# Side-chain changes in an antibody Fv against a putative NADH dehydrogenase-like protein

A glutamate on a short strand marked the middle of the binding site on the target, a putative NADH dehydrogenase-like protein from Candidatus Promineifilum. All structures and effects reported here were predicted by modelling and remain unverified by experiment.

Target sequence: MNGPNYLERAETILAQWLGELTRPQANRINVAIEAADLLPAIHALVDARWGYLAAITGLDPGEATGALWVLYHFAEGAAVVTLQVTVPREQPVVPTIRDLIPLAGIYEQELGEVLGVGISGAPVGGRLFLPDDWPDDVYPLRKEFQPA

Starting antibody: VH: QVQLVQSGAEVKKPGSSVKVSCKASGGTFSSSYMSWVRQAPGQGLEWMGWINPVLGYANYAQKFQGRVIITADESSNTAYMELNSLKSEDTAVYYCAKPLSRIDDDGTITILFVMDIWGQGTMVTVSS VL: DIVLTQTPLSLPVSLGDQASISCRSSQSLLTSSGNNFLHWYLQKPGQSPKLLIYKASNRLSGVPDRFSGSGSGTDFTLKISRVEAEDLGVYFCSQTLRALPITFGAGTKLELK

The predicted pose of the binder on its target:
């Protein structure tokens, strides 16, 4: 584990939001970010030129939680910083980040199609991932999904 | 189980510097952060900054930016807080403290940045 | 900075009384995951602060169950169901929703009448 000081820089950039953090591995941190703080936190990473957005993923931790997780994965070298946004399962919405990171639009559309997370401030578009005849309001990455 | 032992009291003149040490024993230093907090006599608590001792990088409250240097020596399990350009209002007890942390079965570390374990405090008196 | 306002600043009690201490935050400390990043400490005379309750209502291991925390958002309460002599001292609330800086209330001194 001899990488440069990438995680050290990320912790400094994100310091105001580090009330709680998780380290799944030595080269990874997970930081819980409120939806209202997402754009400021990503703006801070972009301004510091810390890595790049590698993916946006959605995670369903189970119906009992009442929530969904939206994960923004940033990478620099072997280091990974994940911003975790928790949204209510019944009205799951995150703001678009595409004004800061234009390529995020593709990830955001995937999130909406497969997990049903709304992207506020994003243009409305057709499907990119699921078939056109896929049923509305059926989200294959949710825990309750049962294939026909 | 983890104990934090700080260096002894100091009397300083205005304009000088002080360096307080905080040695951890009975636990792992490398999986934990260290905060510094001060308390002027009869006053409340004021957070100064924290360090990740493995990474060696510190973050400071804006009020102290430029005057405080927080460092760590992982090999001796010791953190340090240096405060420069001392003024009479810097007279206080200075504490080091560790966050509440947990290691899960899969090796995941979760850190909540409250102050769980505190050092005994170091009185720093600044007087002419 | 998030300002925490504690009331009362001084709380005289008799042993065995119930005590109640309020902490009000200048902004909500409730996260979307349902956590309130408000914590309570006790500082006994001549001692370091000791964490009692984290995330509004979670007692740290070893803290007696006569201590309970409640509240959400901006308004929080620490209660002691039956005050004992060892409970005397200054109680501080603290928030860690914004870690630069972490902030504290001014304290509530729990003292004998």
């Amino acid at each position: 584990m001899n990488g440069p000081n990438y995680l050290e820089r990320a912790e400094t950039i994100l310091a105001q939001w580090l009330g709680e953090l998780t380290r799944p591995q030595a080269n990874r941190i997970n930081v819980a970010i409120e939806a209202a703080d997402l754009l400021p936190a990503i703006h801070a990473l972009v301004d510091a030129r810390w890595g790049y957005l590698a993916a946006i993923t959605g995670l369903d931790p189970g119906e009992a939680t009442g929530a969904l997780w939206v994960l923004y994965h940033f990478a620099e070298g072997a280091a990974v910083v994940t911003l975790q946004v928790t949204v209510p399962r019944e009205q799951p919405v995150v703001p678009t980040i595409r004004d800061l990171i234009p390529l995020a639009g593709i990830y955001e559309q995937e999130l909406g199609e497969v997990l049903g997370v709304g992207i506020s401030g994003a243009p409305v578009g057709g499907r990119l991932f699921l078939p056109d005849d896929w049923p509305d309001d059926v989200y294959p990455l949710r825990k309750e999904f049962q294939p026909a | 189980q983890v104990q934090l032992v700080q260096s002894g009291a100091e009397v300083k003149k205005p304009g000088s510097s002080v360096k307080v040490s905080c040695k951890a024993s009975g636990g792992t230093f490398s999986s934990s952060y260290m905060s510094w907090v001060r308390q002027a006599p009869g006053q409340g608590l004021e957070w100064m900054g924290w360090i990740n001792p493995v990474l060696g990088y510190a973050n400071y409250a804006q009020k102290f930016q430029g005057r405080v240097i927080i460092t760590a020596d992982e090999s001796s399990n010791t953190a340090y807080m240096e405060l420069n350009s001392l003024k009479s209002e810097d007279t206080a007890v200075y504490y080091c403290a560790k966050p509440l942390s947990r290691i899960d079965d899969d090796g995941t570390i979760t850190i909540l940045f409250v102050m769980d374990i505190w050092g005994q405090g170091t009185m720093v008196t600044v007087s002419s | 900075d998030i300002v925490l306002t504690q009331t009362p600043l001084s709380l005289p009690v008799s042993l065995g009384d119930q005590a109640s201490i309020s902490c009000r935050s200048s902004q909500s400390l409730l996260t979307s995951s349902g956590n309130n990043f408000l914590h309570w400490y006790l500082q006994k005379p001549g001692q370091s602060p000791k964490l009692l309750i984290y995330k509004a209502s979670n007692r740290l291991s070893g803290v007696p169950d006569r201590f309970s925390g409640s509240g959400s958002g901006t308004d929080f309460t620490l209660k002691i169901s039956r005050v004992e002599a060892e409970d005397l001292g200054v109680y501080f609330c603290s928030q860690t929703l914004r870690a630069l800086p972490i902030t504290f209330g001014a304290g509530t001194k729990l003292e004998l009448k």

Antibody residues carry the prefix H: (heavy chain) or L: (light chain) and are numbered sequentially along each chain; unprefixed residues belong to the target. At the start, the glutamate, E20, formed a salt bridge with L:K55, and CDR-H3 made backbone hydrogen bonds with G19, L21 and R23. CDR-H1 and CDR-H2 faced the helix spanning E8 to A15, while the light chain also reached Q16, E34, D37 and T86. Each design was built on and compared with the working design, the best one so far.

Design 1. H:G107R, H:T110F and H:L112D altered CDR-H3, where H:T110 had rested against E20, H:G107 had grazed R23 and H:L112 had grazed G19 and E20. The set was computed to be unfavorable. The phenylalanine found no stable partner, the other new residues made only marginal contact, and backbone bonds to G19 and Q16 disappeared. Placing aspartate near E20 and arginine near R23 may have introduced repulsion.

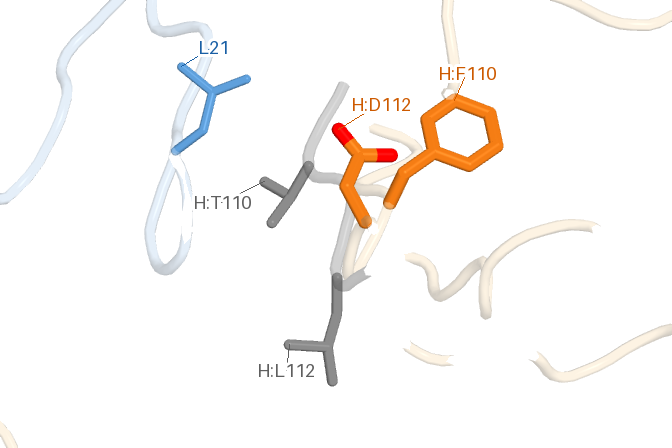
H:T110F and H:L112D near L21, with the old binder laid onto the new pose, old side chains in gray, new ones in orange and the target in blue. Here and below, any dashes link polar atoms that lie close in one sampled model; the text goes by what most predictions agree on, which may be fewer bonds.

Design 2. H:L55Y replaced a CDR-H2 leucine lying against E8, H:I111A shortened a CDR-H3 residue backbone-bonded to L21, and L:R98K exchanged the CDR-L3 partner of D37. The computed effect was unfavorable. The tyrosine contacted N5, E8 and R9, and the lysine kept the salt bridge, but the pose shifted. H:I109 now bonded to L21 instead of R23, and packing on E20 and P24 was lost, suggesting that a slip along the strand outweighed the gains.

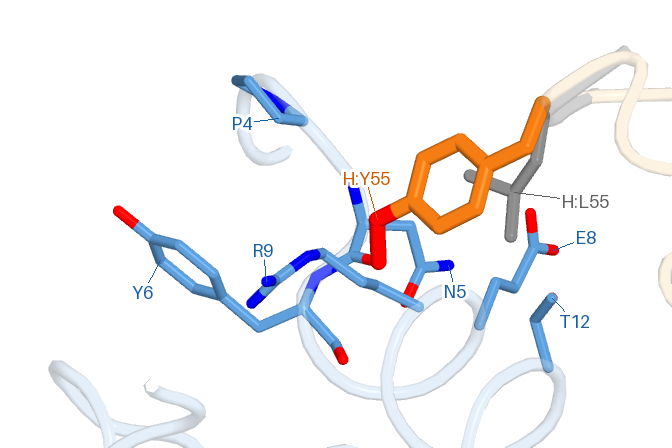
H:L55Y beside N5, E8 and R9, with the old binder laid onto the new pose.

Design 3. H:F113Y added a hydroxyl to a CDR-H3 ring that lay on L18 and L21, with its backbone bonded to G19. It came with L:A99L, at a CDR-L3 position backbone-bonded to Q16, and H:S30H, at a CDR-H1 position without steady contact. Together they were computed to be favorable and became the working design. The tyrosine kept both leucine contacts and hydrogen-bonded to E11, L:L99 settled against L18, and H:H30 brushed R23. The added polar bond and nonpolar packing plausibly offset the loss of the G19 and Q16 backbone bonds.

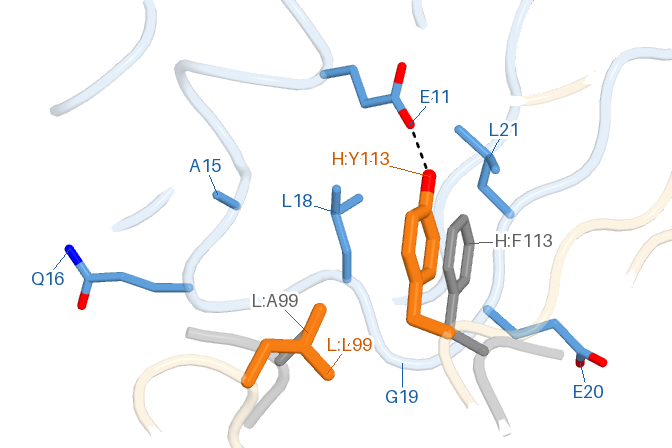
H:F113Y and L:A99L around E11, Q16, L18 and L21.

Design 4. H:Y33R, H:Y113R and L:K55R put arginine at three interface positions. H:Y33 in CDR-H1 had bonded to E11 and T12, H:Y113 to E11, and L:K55 in CDR-L2 to E20. This was computed to be strongly unfavorable. The model could not place the antibody reliably, so no new contacts could be read. Matching the site's negative charge apparently did not make up for removing both aromatic rings.

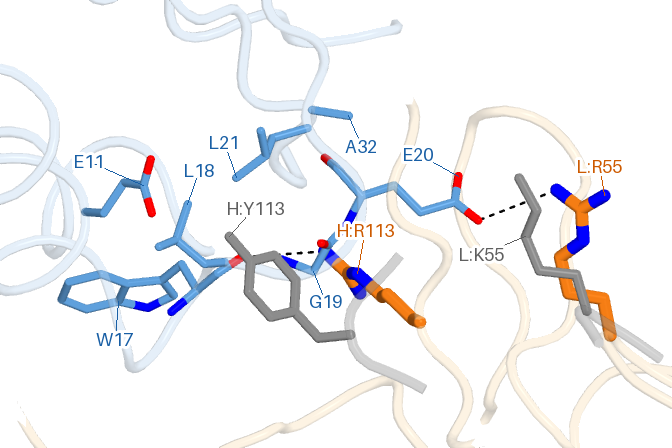
H:Y113R and L:K55R with E11, L18, E20 and L21.

Design 5. H:S31N lengthened a CDR-H1 hydrogen-bond partner of E11, and H:L55I reshaped the leucine now lying on N5, E8 and R9. The pair was computed to be neutral and was not kept. The asparagine only skimmed E11, while the isoleucine retained the helix contacts and added T12. A small loss and a small gain may have cancelled.

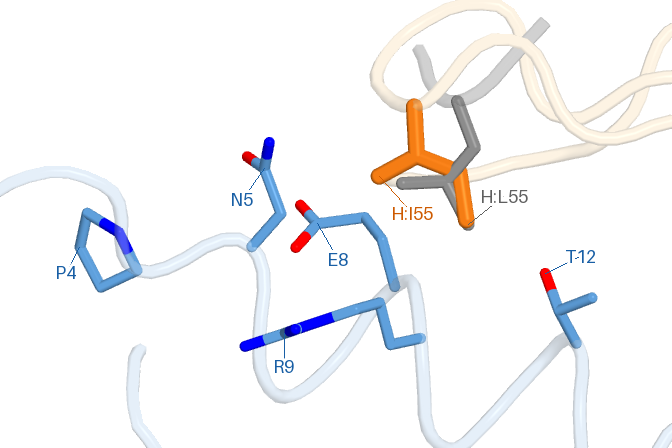
H:L55I beside N5, E8, R9 and T12.

Design 6. H:P53I replaced a CDR-H2 proline with no steady target contact, and L:S33A removed a CDR-L1 hydroxyl bonded to T86. The computed outcome was favorable, and both changes were carried forward. The isoleucine stayed clear of the target, and the alanine hardly reached T86. However, H:S32 and H:N52 gained hydrogen bonds to E8, while some bonds to E11 and T12 lapsed. Removing the proline may have let the neighboring residues resettle on the helix.

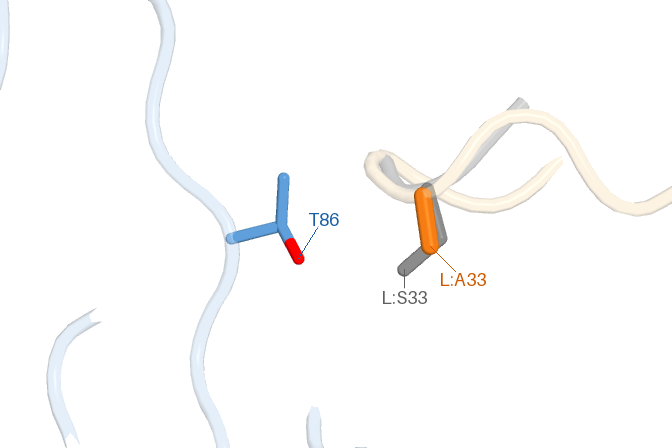
L:S33A next to T86.

Design 7. H:T110N replaced the threonine packed against E20 and T22, and L:K55R again exchanged the salt-bridge partner of E20. This combination was computed to be unfavorable. The arginine kept the bridge and packed on E20, but the asparagine made only glancing contact with L21 and T22. As in design 1, losing the compact, branched threonine may have loosened the fit along the strand.

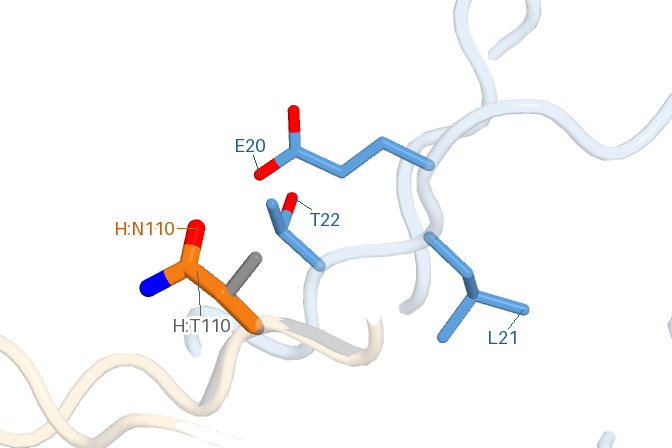
H:T110N beside E20, L21 and T22.

Design 8. H:Y113N removed the ring spanning E11, L18 and L21. Alongside it, H:S32T altered a hydrogen-bond partner of E8, and H:N59S shortened a CDR-H2 residue at the edge of A15. The result was computed to be unfavorable. H:N113 bonded to the backbone of L18 and G19 but no longer covered the leucines. H:T32 and H:N52 made no bonds to E8, and H:S59 had no steady contact. Extra packing nearby probably could not replace the ring and the helix bonds.

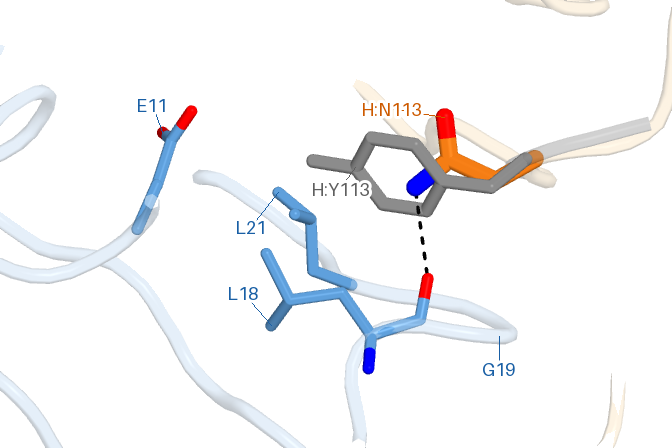
H:Y113N among E11, L18, G19 and L21.

Design 9. H:H30T replaced the histidine that brushed R23, and L:K55I removed the positive charge paired with E20. The computed effect was strongly unfavorable. Neither new residue held a contact, and heavy-chain hydrogen bonds to E8, E11 and T12 were lost. Leaving E20 without its counter-charge was the likelier cause, although that change was not tested alone.

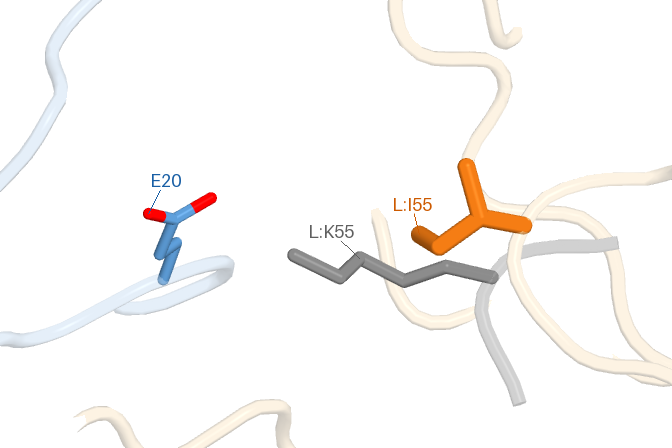
L:K55I opposite E20.

Design 10. H:S31F and H:Y33F removed CDR-H1 hydroxyls that had bonded to E11 and T12, respectively. Computed to make no appreciable difference, the pair was set aside. H:F31 made no steady contact, whereas H:F33 lay against E11 and A15. Bonds to E8 gave way to bonds from H:N52 to T12 and from H:Y113 to G19, suggesting that the polar contacts here could be traded for others.

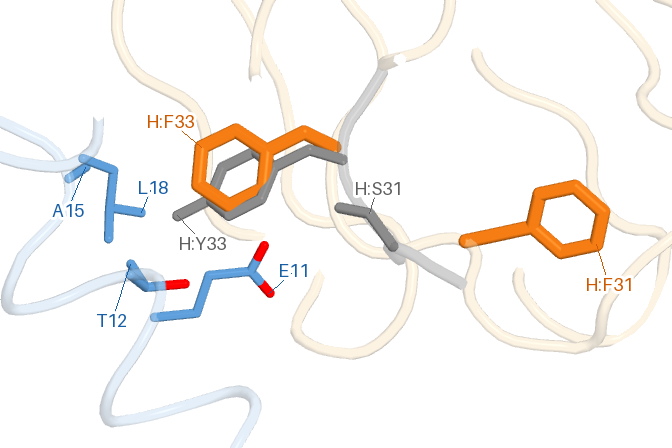
H:Y33F and H:S31F near E11, T12, A15 and L18.

Design 11. H:Y33I replaced the tyrosine on E11 and T12. H:I53P restored proline at a position without steady contact, and H:Y113F removed the hydroxyl bonded to E11. These changes were computed to be strongly unfavorable. H:I33 lost touch with the target, H:F113 lay on G19 rather than the leucines, and H:S32 released E8. Despite new CDR-L3 contacts, weakening several holds on the helix at once probably cost too much.

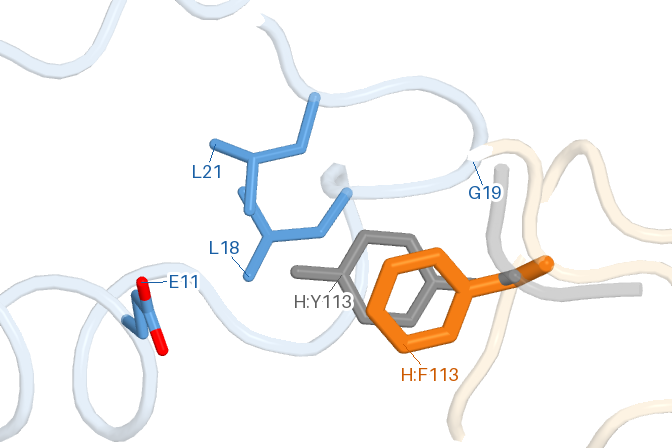
H:Y113F with E11, L18, G19 and L21.

Design 12. H:I109Y enlarged the CDR-H3 residue backbone-bonded to R23, while L:A33T and L:L97I altered residues that only skirted T86 and Q16. The computed outcome was strongly unfavorable. The tyrosine kept the backbone bond and packed on R23, and the light-chain contacts stayed marginal. H:T110 left T22 and H:Y113 lost its bond to E11, but the contacts did not fully explain so large a decline.

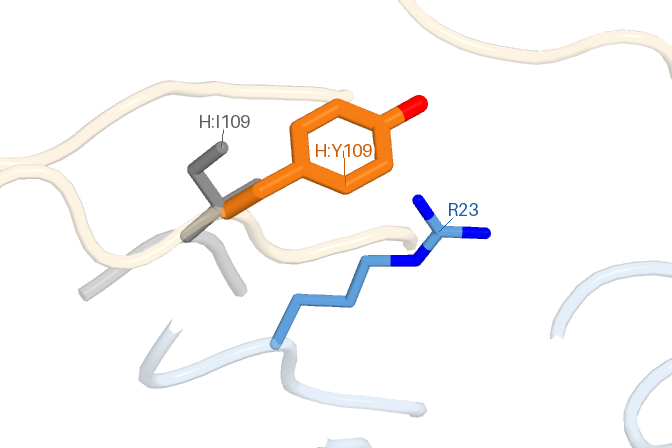
H:I109Y beside R23.

Design 13. H:Y33E put an acid in place of the tyrosine on E11 and T12. It was combined with H:R102K, at a CDR-H3 position without steady contact, and L:A33S, near T86. The set was computed to be unfavorable. The serine regained its bond to T86 and the lysine remained out of contact, but H:E33 sat close to E11. Repulsion between these carboxylates may explain why H:Y113 released E11; H:N52 also lost E8.

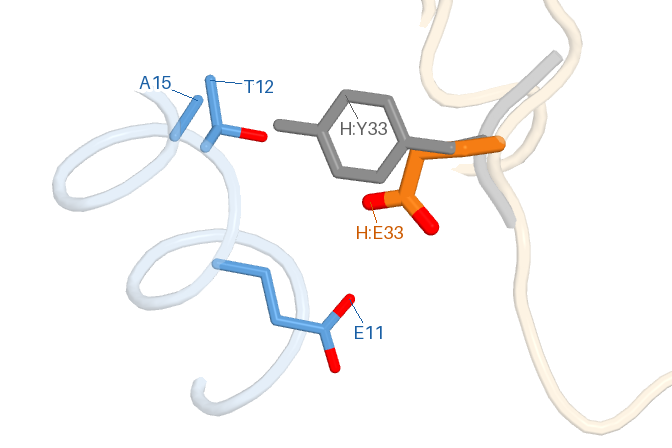
H:Y33E near E11, T12 and A15.

Design 14. H:Y33V shrank the same tyrosine. In CDR-L3, L:L100F enlarged a leucine resting on Q16, and L:P101S replaced a proline with no steady contact. The three were computed to be favorable and were retained. The valine only grazed E11 and the serine stayed clear of the target, but L:F100 covered A15 and Q16. H:W50 came to rest on T12, H:I109 packed on R23 and H:Y113 bonded to G19, although L:L99 lost its packing on L18. Since isoleucine at H:33 had accompanied a large decline, the gain probably depended on the surrounding residues and not simply on a smaller side chain.

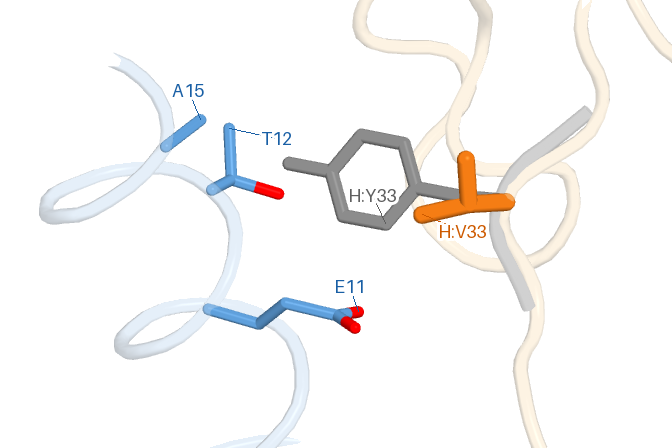
H:Y33V near E11, T12 and A15.

Design 14 was the best overall, computed to be far more favorable than the start and modelled with a confident interface. It carried H:S30H, H:Y33V, H:P53I, H:F113Y, L:S33A, L:A99L, L:L100F and L:P101S.

Final antibody: VH: QVQLVQSGAEVKKPGSSVKVSCKASGGTFHSSVMSWVRQAPGQGLEWMGWINIVLGYANYAQKFQGRVIITADESSNTAYMELNSLKSEDTAVYYCAKPLSRIDDDGTITILYVMDIWGQGTMVTVSS VL: DIVLTQTPLSLPVSLGDQASISCRSSQSLLTSAGNNFLHWYLQKPGQSPKLLIYKASNRLSGVPDRFSGSGSGTDFTLKISRVEAEDLGVYFCSQTLRLFSITFGAGTKLELK

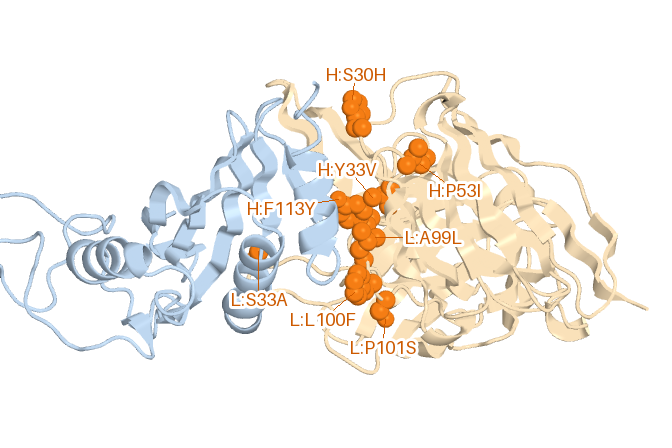
The final complex, with the target in pale blue, the antibody in pale orange and side chains that differ from the start as orange spheres.

## What the predictions favor at this site

Because changes were made in groups, individual preferences remain inferences. The predictions favored a CDR-H3 backbone paired with G19, L21 and R23, with a compact threonine at H:110 against E20 and T22. Tyrosine suited H:113, where its ring covered L18 and L21 and its hydroxyl reached E11.

The acidic residues were best met by positive charges, L:K55 for E20 and L:R98 for D37, and by small polar groups, H:S32 and H:N52 for E8 and L:S32 for E34. Hydrophobic side chains at H:50, H:55, L:99 and L:100 covered the helix and the loop after it.

The predictions argued against leaving E20 unpaired, placing acids near E11 or E20, removing the H:113 ring, and introducing charge at H:33. Extra contacts from a bulkier residue did not pay off when the fit along the strand was disturbed.